The target is the fungal protein RPABC3, a subunit of DNA-directed RNA polymerases I, II and III.

Target sequence: MSSSQTSAFLFQDMFTTTDVDRDGKKFDRVSRLTARSSNYDMDLTLDVNIDLLPITPQTTFTLALTSSLLPEGEKETAGGWRAGIEGGIADEWEYVMYGKVYKFDQDTQERVTAYASFGGLLMALSGSYRHVSNVTVGENVYLLLRR

Starting minibinder sequence: MLYEIYVYLYDKKTGSYIELGSYESELDEDDINTLFNDPDFEVEEYDDYFIAKSPLDENDIIVYIYYPV

The predicted pose of the binder on its target:
Amino acid sequence: MSSSQTSAFLFQDMFTTTDVDRDGKKFDRVSRLTARSSNYDMDLTLDVNIDLLPITPQTTFTLALTSSLLPEGEKETAGGWRAGIEGGIADEWEYVMYGKVYKFDQDTQERVTAYASFGGLLMALSGSYRHVSNVTVGENVYLLLRR
Amino acid sequence: MLYEIYVYLYDKKTGSYIELGSYESELDEDDINTLFNDPDFEVEEYDDYFIAKSPLDENDIIVYIYYPV
């Protein structure tokens, strides 16, 4: 019987950006986007550094959360990547933030919201518990984003 | 003008703050006026900085402290 998780990700889904900087104003380095998942009926609010990730409404992107940028078990990646950490998952992503899950709320019987902070840039990820059940308050987390 | 912004989670039940981080952002007068007029924020202005509070739920508040650099 399979004993270990085959995925390094605590969460992964595809989102379509619904709005960026609600007032239509561009703040210099930080934008707040909203997005909706087409797969799992998830809602996302996320602060990003717009200089590093120029994202516009209707842009589709993949978002993942993981506890480590290394492949699971460090020896799991038998592929031709470099030894050490920089050859791990992060090389395949356009935007990476490191932070901590600070709150997890049950909004209704059917919806929860996980909250994380990445150096003060905030995430709120809402949806069915089963899609975020691996997200734990107090744990450090990497956010990975690519288009 | 460039601001350094400190972000906290404030628990009203215990009076405790948890530091969530800090970052820099450029805000002009229009950005600040938008924040002061946003009904989602309660803003308190001081001589050298200002504070914006955004309720998260009944007990928790996100507190932003804006210091000009």

All structures and changes in binding described here were predicted by computation, and none was confirmed by measurement.

The first round changed the binder's threonine 34 to proline, leucine 56 to arginine and isoleucine 62 to leucine. Thr34 had grazed target Asp23 and Lys25, Leu56 had rested on target Lys103 and Tyr115, and Ile62 on target Leu122. Computed binding fell sharply, and no reliable complex emerged. Proline may have disrupted the binder's helix, or arginine may have been repelled by the target lysine.

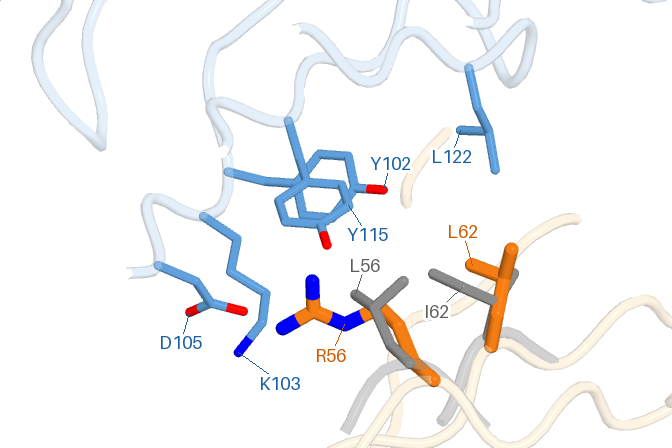
Leucine 56 to arginine and isoleucine 62 to leucine, overlaid on the earlier pose near target Lys103, Tyr115 and Leu122, with old side chains gray, new ones orange and target residues blue. These views use one predicted model apiece and draw its polar contacts as dashes; only those that persist from model to model count as bonds in the text.

Round 2 returned to the starting design and changed glycine 21 to alanine, glutamate 26 to aspartate and isoleucine 62 to valine. These had, respectively, brushed target Gly119 and Gly120, lain against target Asp28 and contacted target Leu122. The variant ranked far worse, and its placement was uncertain. Alanine might have crowded a close approach between backbones, while valine offered less hydrophobic surface.

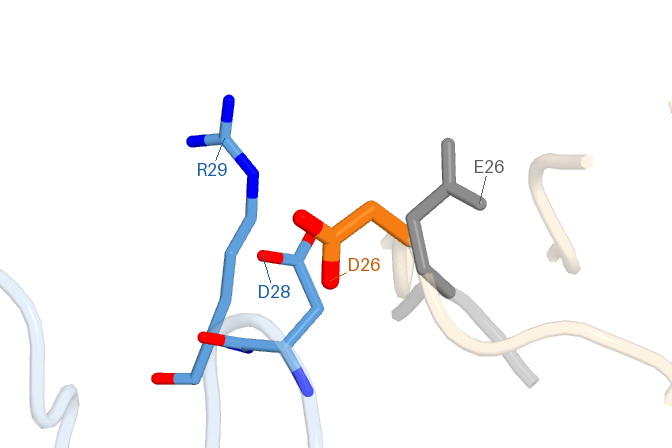
Glutamate 26 to aspartate, overlaid on the earlier pose beside target Asp28 and Arg29.

Round 3 changed glutamate 26 to alanine and tyrosine 64 to tryptophan. The glutamate had touched target Asp28, and the tyrosine had hydrogen-bonded to target Arg32. Predicted binding was weaker. Both replacements only skimmed the target, suggesting that the Asp28 contact, the tyrosine's hydrogen bond or both had been useful.

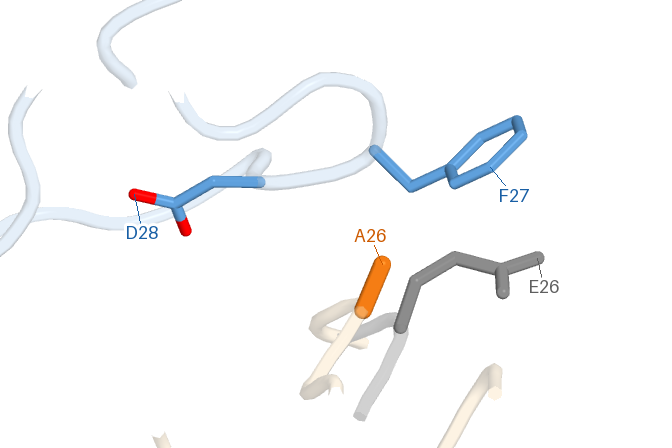
Glutamate 26 to alanine, near target Phe27 and Asp28.

In round 4, leucine 9 to isoleucine was paired with tyrosine 23 to glutamate. Leu9 had leaned on target Tyr102, while Tyr23 had covered target Val30, Gly120 and Leu121. This was a much poorer predicted binder, with no dependable pose. Placing a charge on that nonpolar patch was a plausible cause.

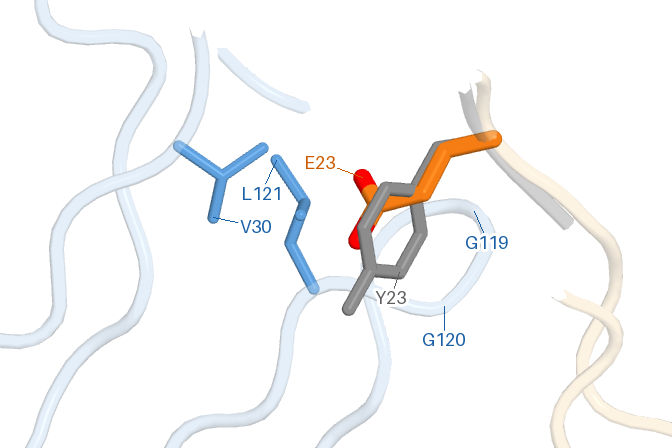
Tyrosine 23 to glutamate, overlaid on the earlier pose by target Val30, Gly120 and Leu121.

Round 5 combined leucine 9 to isoleucine with glutamate 26 to aspartate, at the contacts with target Tyr102 and Asp28. Computed binding went down steeply, and the model could not settle on a complex. Both mutations preserved chemical character, so shape or reach may have mattered, though neither was tested alone.

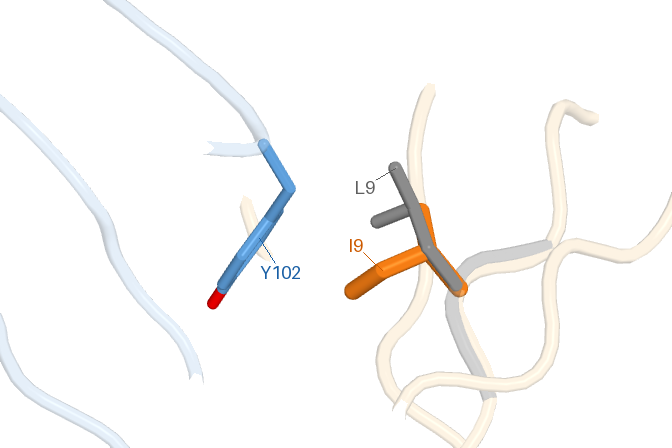
Leucine 9 to isoleucine, overlaid on the earlier pose next to target Tyr102.

Round 6 changed tyrosine 23 to phenylalanine and tyrosine 66 to phenylalanine. The first had sat on target Val30, Gly120 and Leu121, and the second had made no lasting contact. Predicted binding was stronger, and this became the best design so far. Phe23 kept the old contacts and added target Phe27, which binder Phe66 and Tyr64 also reached, although binder Val7 lost target Leu122. Removing the hydroxyls probably favored a nonpolar cluster around the target's ring.

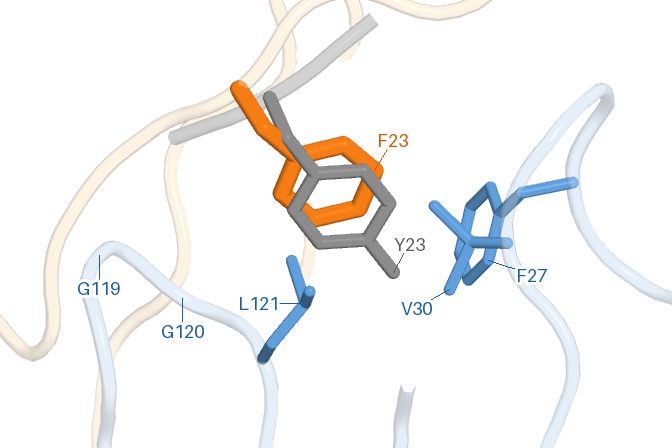
Tyrosine 23 to phenylalanine, among target Phe27, Val30, Gly120 and Leu121.

On that background, round 7 changed leucine 27 to valine, aspartate 31 to glycine and threonine 34 to isoleucine. Leu27 had just reached target Lys26, and the two helix residues had had no persistent partner. Computed binding went up, and all three mutations were carried forward. Val27 met target Phe27, Ile34 lay along target Gly24, Lys25 and Lys26, and Gly31 grazed the two lysines. Binder Glu26 gained a backbone hydrogen bond with target Asp28, and binder Ser25 bonded to the backbone of target Arg29. Binder Val7 regained target Leu122, while binder Tyr64 left target Phe27. Together, the mutations seemed to seat this target loop more snugly.

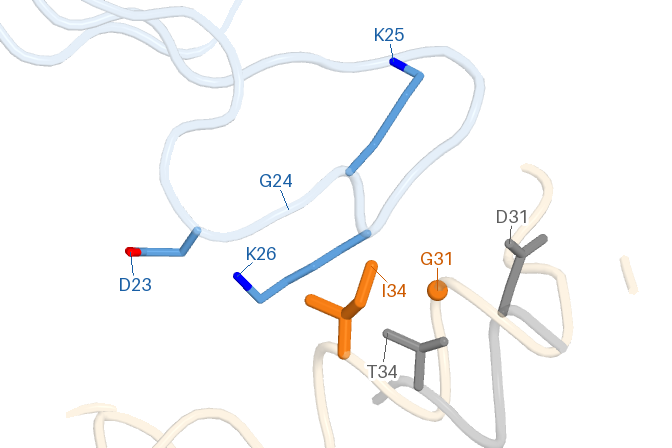
Threonine 34 to isoleucine and aspartate 31 to glycine, beside target Gly24, Lys25 and Lys26.

Round 8 changed leucine 20 to lysine and phenylalanine 23 to lysine. Leu20 had packed against target Tyr102 and Ser117, its backbone bonding to target Ser117 and Gly120, while Phe23 had occupied the patch around target Val30. Predicted binding was far weaker, with no credible docking. Charges at two hydrophobic contacts were probably costly to shield from water.

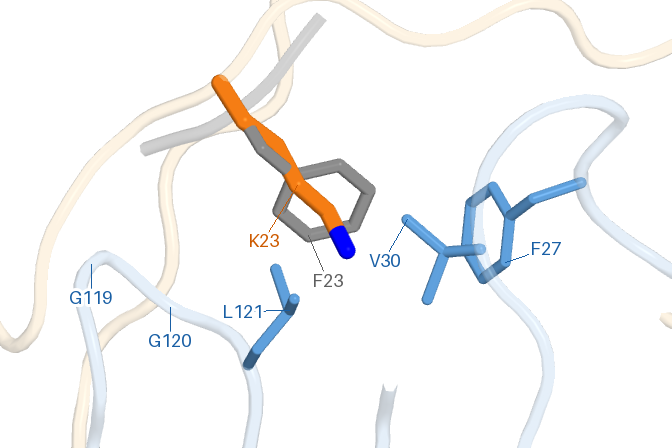
Phenylalanine 23 to lysine, overlaid on the earlier pose near target Phe27, Val30 and Leu121.

Round 9 introduced isoleucine 5 to valine, valine 27 to asparagine and aspartate 60 to glutamate. The first two had contacted target Phe27, and Asp60 had formed a salt bridge with target Lys103. The design ranked much worse. Glu60 kept the bridge, but Val5 hardly reached the ring, and Asn27 instead bonded to the backbone of target Lys26. The bonds from binder Ser25 and Glu26 to the target backbone at Arg29 and Asp28 also disappeared. Thinner hydrophobic cover over target Phe27 was the likely problem.

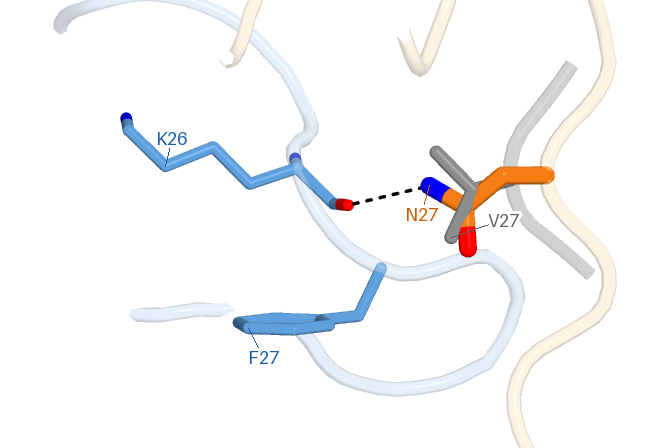
Valine 27 to asparagine, beside target Lys26 and Phe27.

Round 10 changed phenylalanine 23 to isoleucine and aspartate 38 to tryptophan. Phe23 had spanned target Phe27, Val30, Gly120 and Leu121, and Asp38 had formed a salt bridge with target Lys26 while lying near target Asp23. Computed binding dropped substantially. Ile23 retained only Gly120 and Leu121, and Trp38 rested on Asp23. Losing the ring's reach and the salt bridge apparently outweighed any relief of charge repulsion.

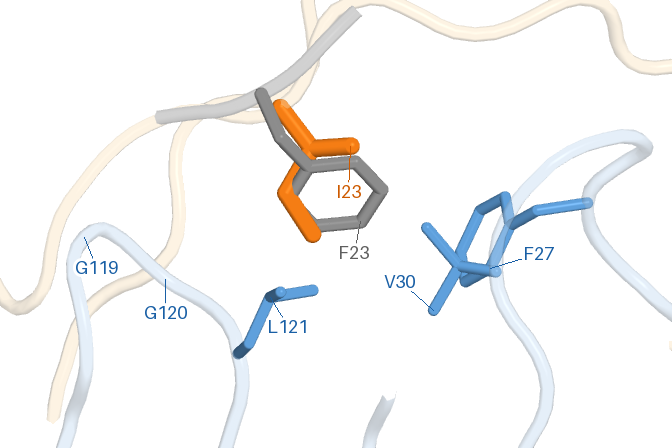
Phenylalanine 23 to isoleucine, with target Phe27, Val30, Gly120 and Leu121.

The mutations of round 11 were leucine 20 to phenylalanine, serine 22 to aspartate and valine 27 to isoleucine. Leu20 had touched target Tyr102 and Ser117, Ser22 had shared a backbone hydrogen bond with target Gly119, and Val27 had touched target Phe27. The result was a far poorer predicted binder that could not be placed reliably. Extra bulk or charge may have disturbed the binder strand carrying all three.

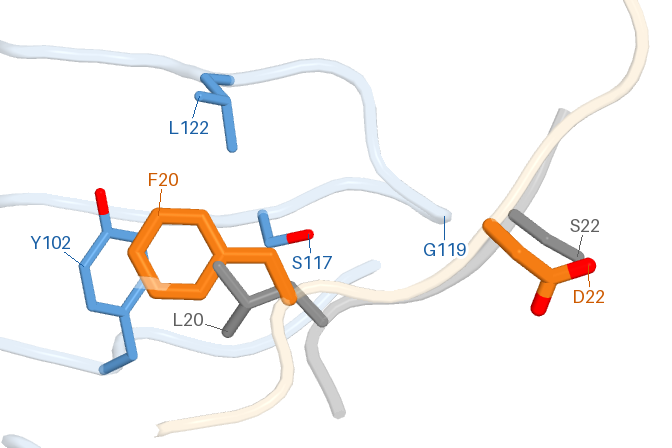
Leucine 20 to phenylalanine and serine 22 to aspartate, near target Tyr102, Ser117 and Gly119.

Round 12 changed valine 7 to leucine and leucine 35 to serine. Val7 had contacted target Gly120 and Leu122, and Leu35 had lain on target Lys26. The variant ranked worse. Leu7 kept both partners, and Ser35 still touched Lys26 while bonding to the backbone of target Lys25. Binder Ile34 lost target Gly24 and binder Ser25 lost its bond to target Arg29, but other contacts formed, leaving the cause unclear.

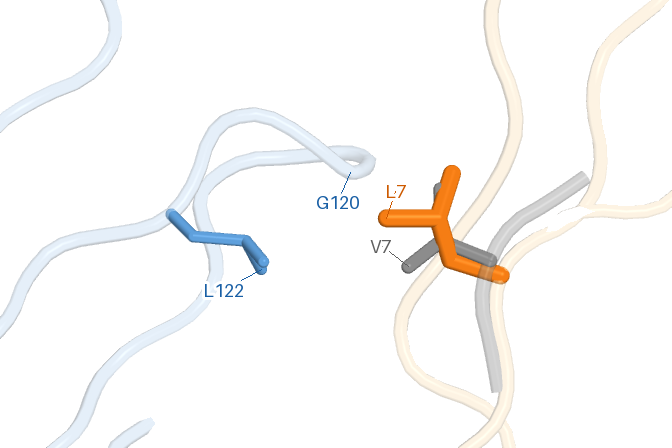
Valine 7 to leucine, against target Gly120 and Leu122.

Round 13 changed glutamate 26 to histidine and leucine 35 to proline. Glu26 had paired its backbone with target Asp28 despite their like charges, and Leu35 had contacted target Lys26. Predicted binding was much weaker. His26 still hydrogen-bonded to Asp28, but the backbone pairing was gone, and Pro35 had no lasting contact. Proline may have distorted the helix, since neighboring Ile34 also lost target Gly24.

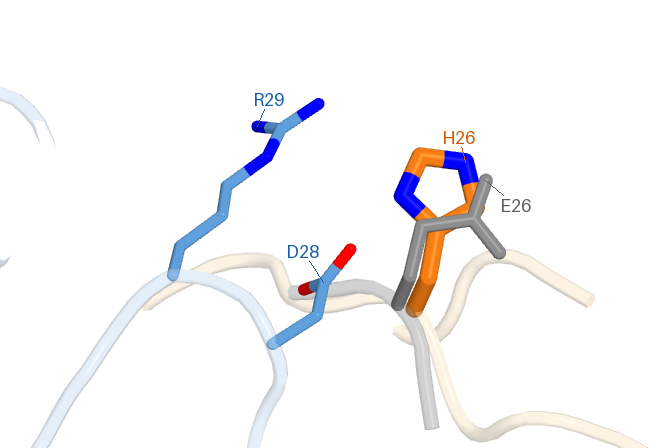
Glutamate 26 to histidine, beside target Asp28 and Arg29.

Round 14 changed glycine 15 to lysine and serine 25 to alanine. Gly15 had had no regular target partner, whereas Ser25 had touched target Phe27 and bonded to the backbone of target Asp28 and Arg29. Computed binding rose, making this the best design so far. Lys15 stayed clear of the target. Ala25 gave up the serine's bonds but remained on Phe27, and the backbone of binder Glu26 gained another bond to Asp28. A small nonpolar group may have suited this spot, although an indirect effect of Lys15 could not be excluded.

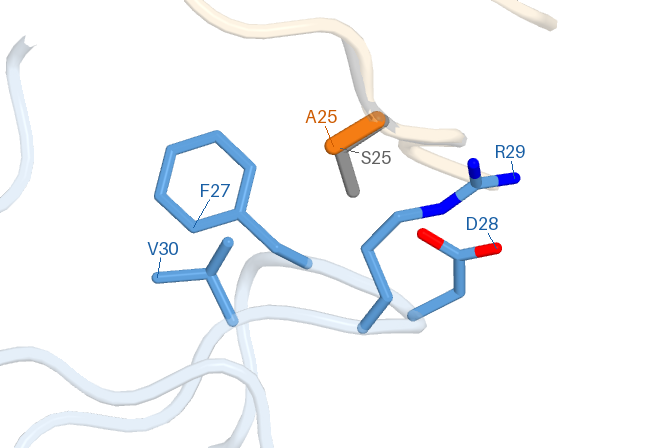
Serine 25 to alanine, near target Phe27, Asp28 and Arg29.

From that design, round 15 changed leucine 20 to arginine, alanine 25 to lysine and phenylalanine 41 to tryptophan. Their target partners had been Tyr102 and Ser117 for Leu20, Phe27 for Ala25, and Lys26 for Phe41. The variant ranked far worse and gave no trustworthy complex. Long, charged side chains were probably ill suited to the two compact nonpolar contacts.

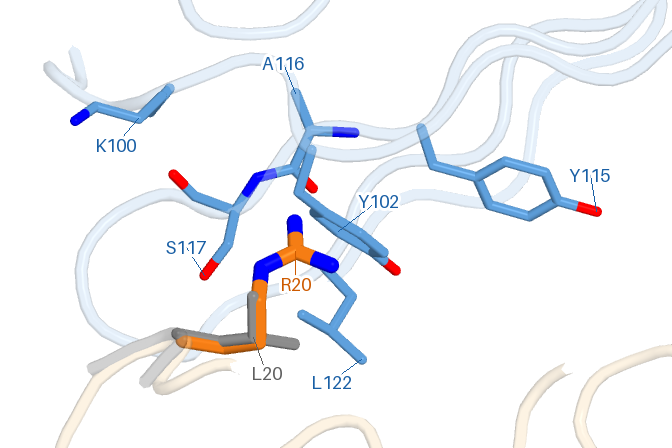
Leucine 20 to arginine, overlaid on the earlier pose near target Lys100, Tyr102 and Ser117.

Round 16 made the mutations isoleucine 5 to threonine, phenylalanine 23 to methionine and leucine 56 to methionine. Ile5 and Phe23 had both touched target Phe27, and Leu56 had touched target Lys103 and Tyr115. Computed binding declined markedly, leaving the pose in doubt. A polar threonine and a flexible methionine may have loosened the cluster around Phe27.

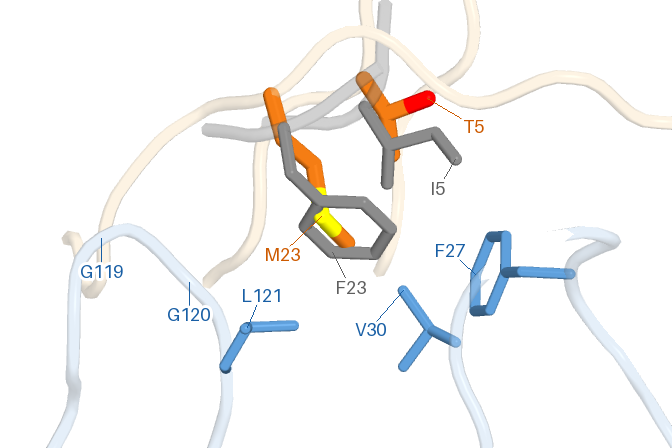
Phenylalanine 23 to methionine and isoleucine 5 to threonine, near target Phe27, Val30 and Leu121.

Round 17 paired glycine 21 to histidine with glutamate 26 to histidine. Gly21 had skimmed target Gly119 and Gly120, and Glu26 had bonded through its backbone to target Asp28. This was a much poorer predicted binder, without a well-defined position. As with alanine earlier, there may have been no room for a side chain at position 21, though both rounds also altered position 26.

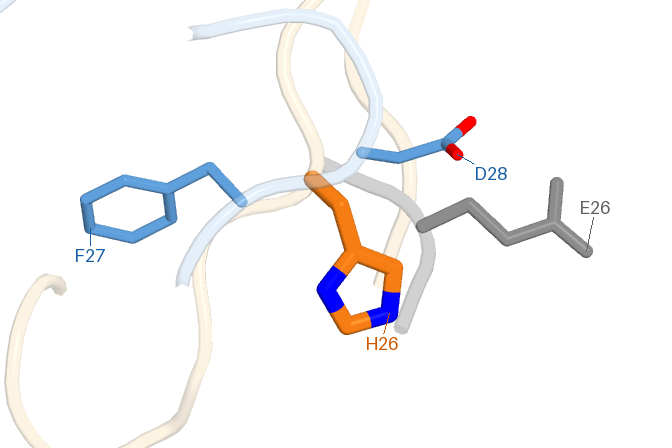
Glutamate 26 to histidine, near target Phe27 and Asp28.

Round 18 changed alanine 25 to leucine, isoleucine 34 to glutamine and tyrosine 64 to aspartate. Ala25 had met target Phe27, Ile34 had lined target Gly24 through Lys26, and Tyr64 had bonded to target Arg32. Predicted binding weakened greatly, and no convincing arrangement was found. Leucine may have been too large, glutamine too polar, or aspartate too short to reach the arginine.

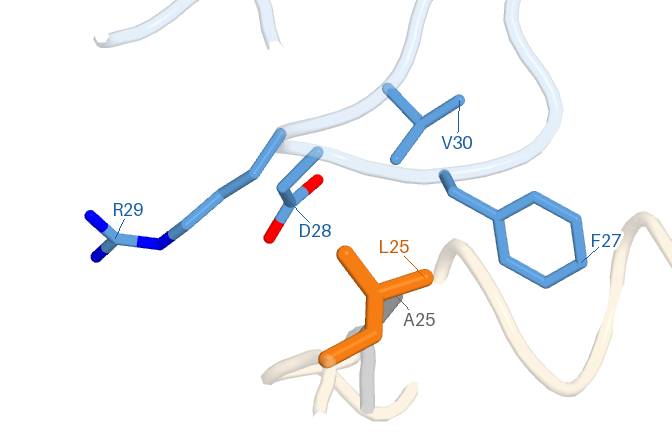
Alanine 25 to leucine, beside target Phe27, Asp28, Arg29 and Val30.

Round 19 changed leucine 2 to tyrosine and isoleucine 5 to leucine. Leu2 had brushed target Arg29, and Ile5 had rested on target Phe27. The design ranked far worse, with an unresolved pose. Since valine and threonine at position 5 had also appeared in poorer variants, isoleucine's particular size and branching may have mattered.

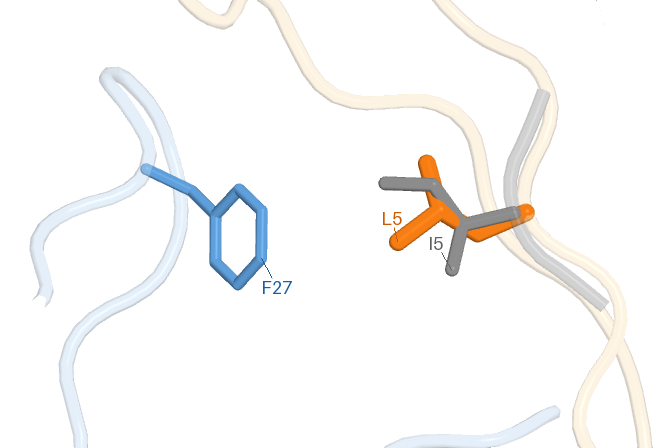
Isoleucine 5 to leucine, against target Phe27.

The best design overall came from round 14 and combined the mutations of rounds 6, 7 and 14. It ranked far better than the starting design, and its interface was predicted with confidence.

Final sequence: MLYEIYVYLYDKKTKSYIELGSFEAEVDEDGINILFNDPDFEVEEYDDYFIAKSPLDENDIIVYIFYPV

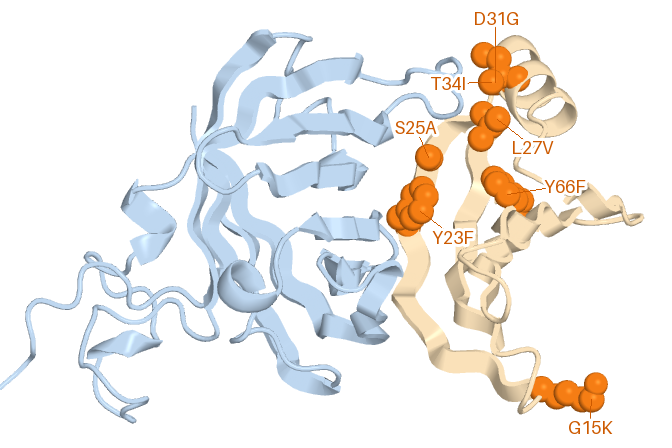
The whole final complex, with the target pale blue, the binder pale orange and side chains that differ from the start as orange spheres.

The predictions favored a binder that surrounded target Phe27 with well-fitted nonpolar groups: Ile5, Phe23, a small Ala25, Val27 and Phe66. The ring at binder position 23 also covered target Val30, Gly120 and Leu121. Binder Leu20, Ser22 and Glu26 supplied backbone hydrogen bonds to target Gly120, Gly119 and Asp28, respectively, with glycine retained at binder position 21.

Around this center, the favored design placed Val7 and Ile62 on target Leu122, Leu9 and Leu20 on target Tyr102, and Leu56 on target Tyr115. Hydrophobic Ile34, Leu35 and Phe41 lay against target Lys26. Acidic residues served the target lysines, with binder Asp38 at Lys26 and binder Asp57 and Asp60 at Lys103, while binder Tyr64 hydrogen-bonded to target Arg32.

The predictions disfavored variants with charges at binder positions 20, 23 or 25, polar groups at 5 or 27, proline in the helix, or a side chain at 21. Even conservative swaps often accompanied weaker computed binding. Because every round changed several residues, these preferences were inferred from combinations rather than established one position at a time.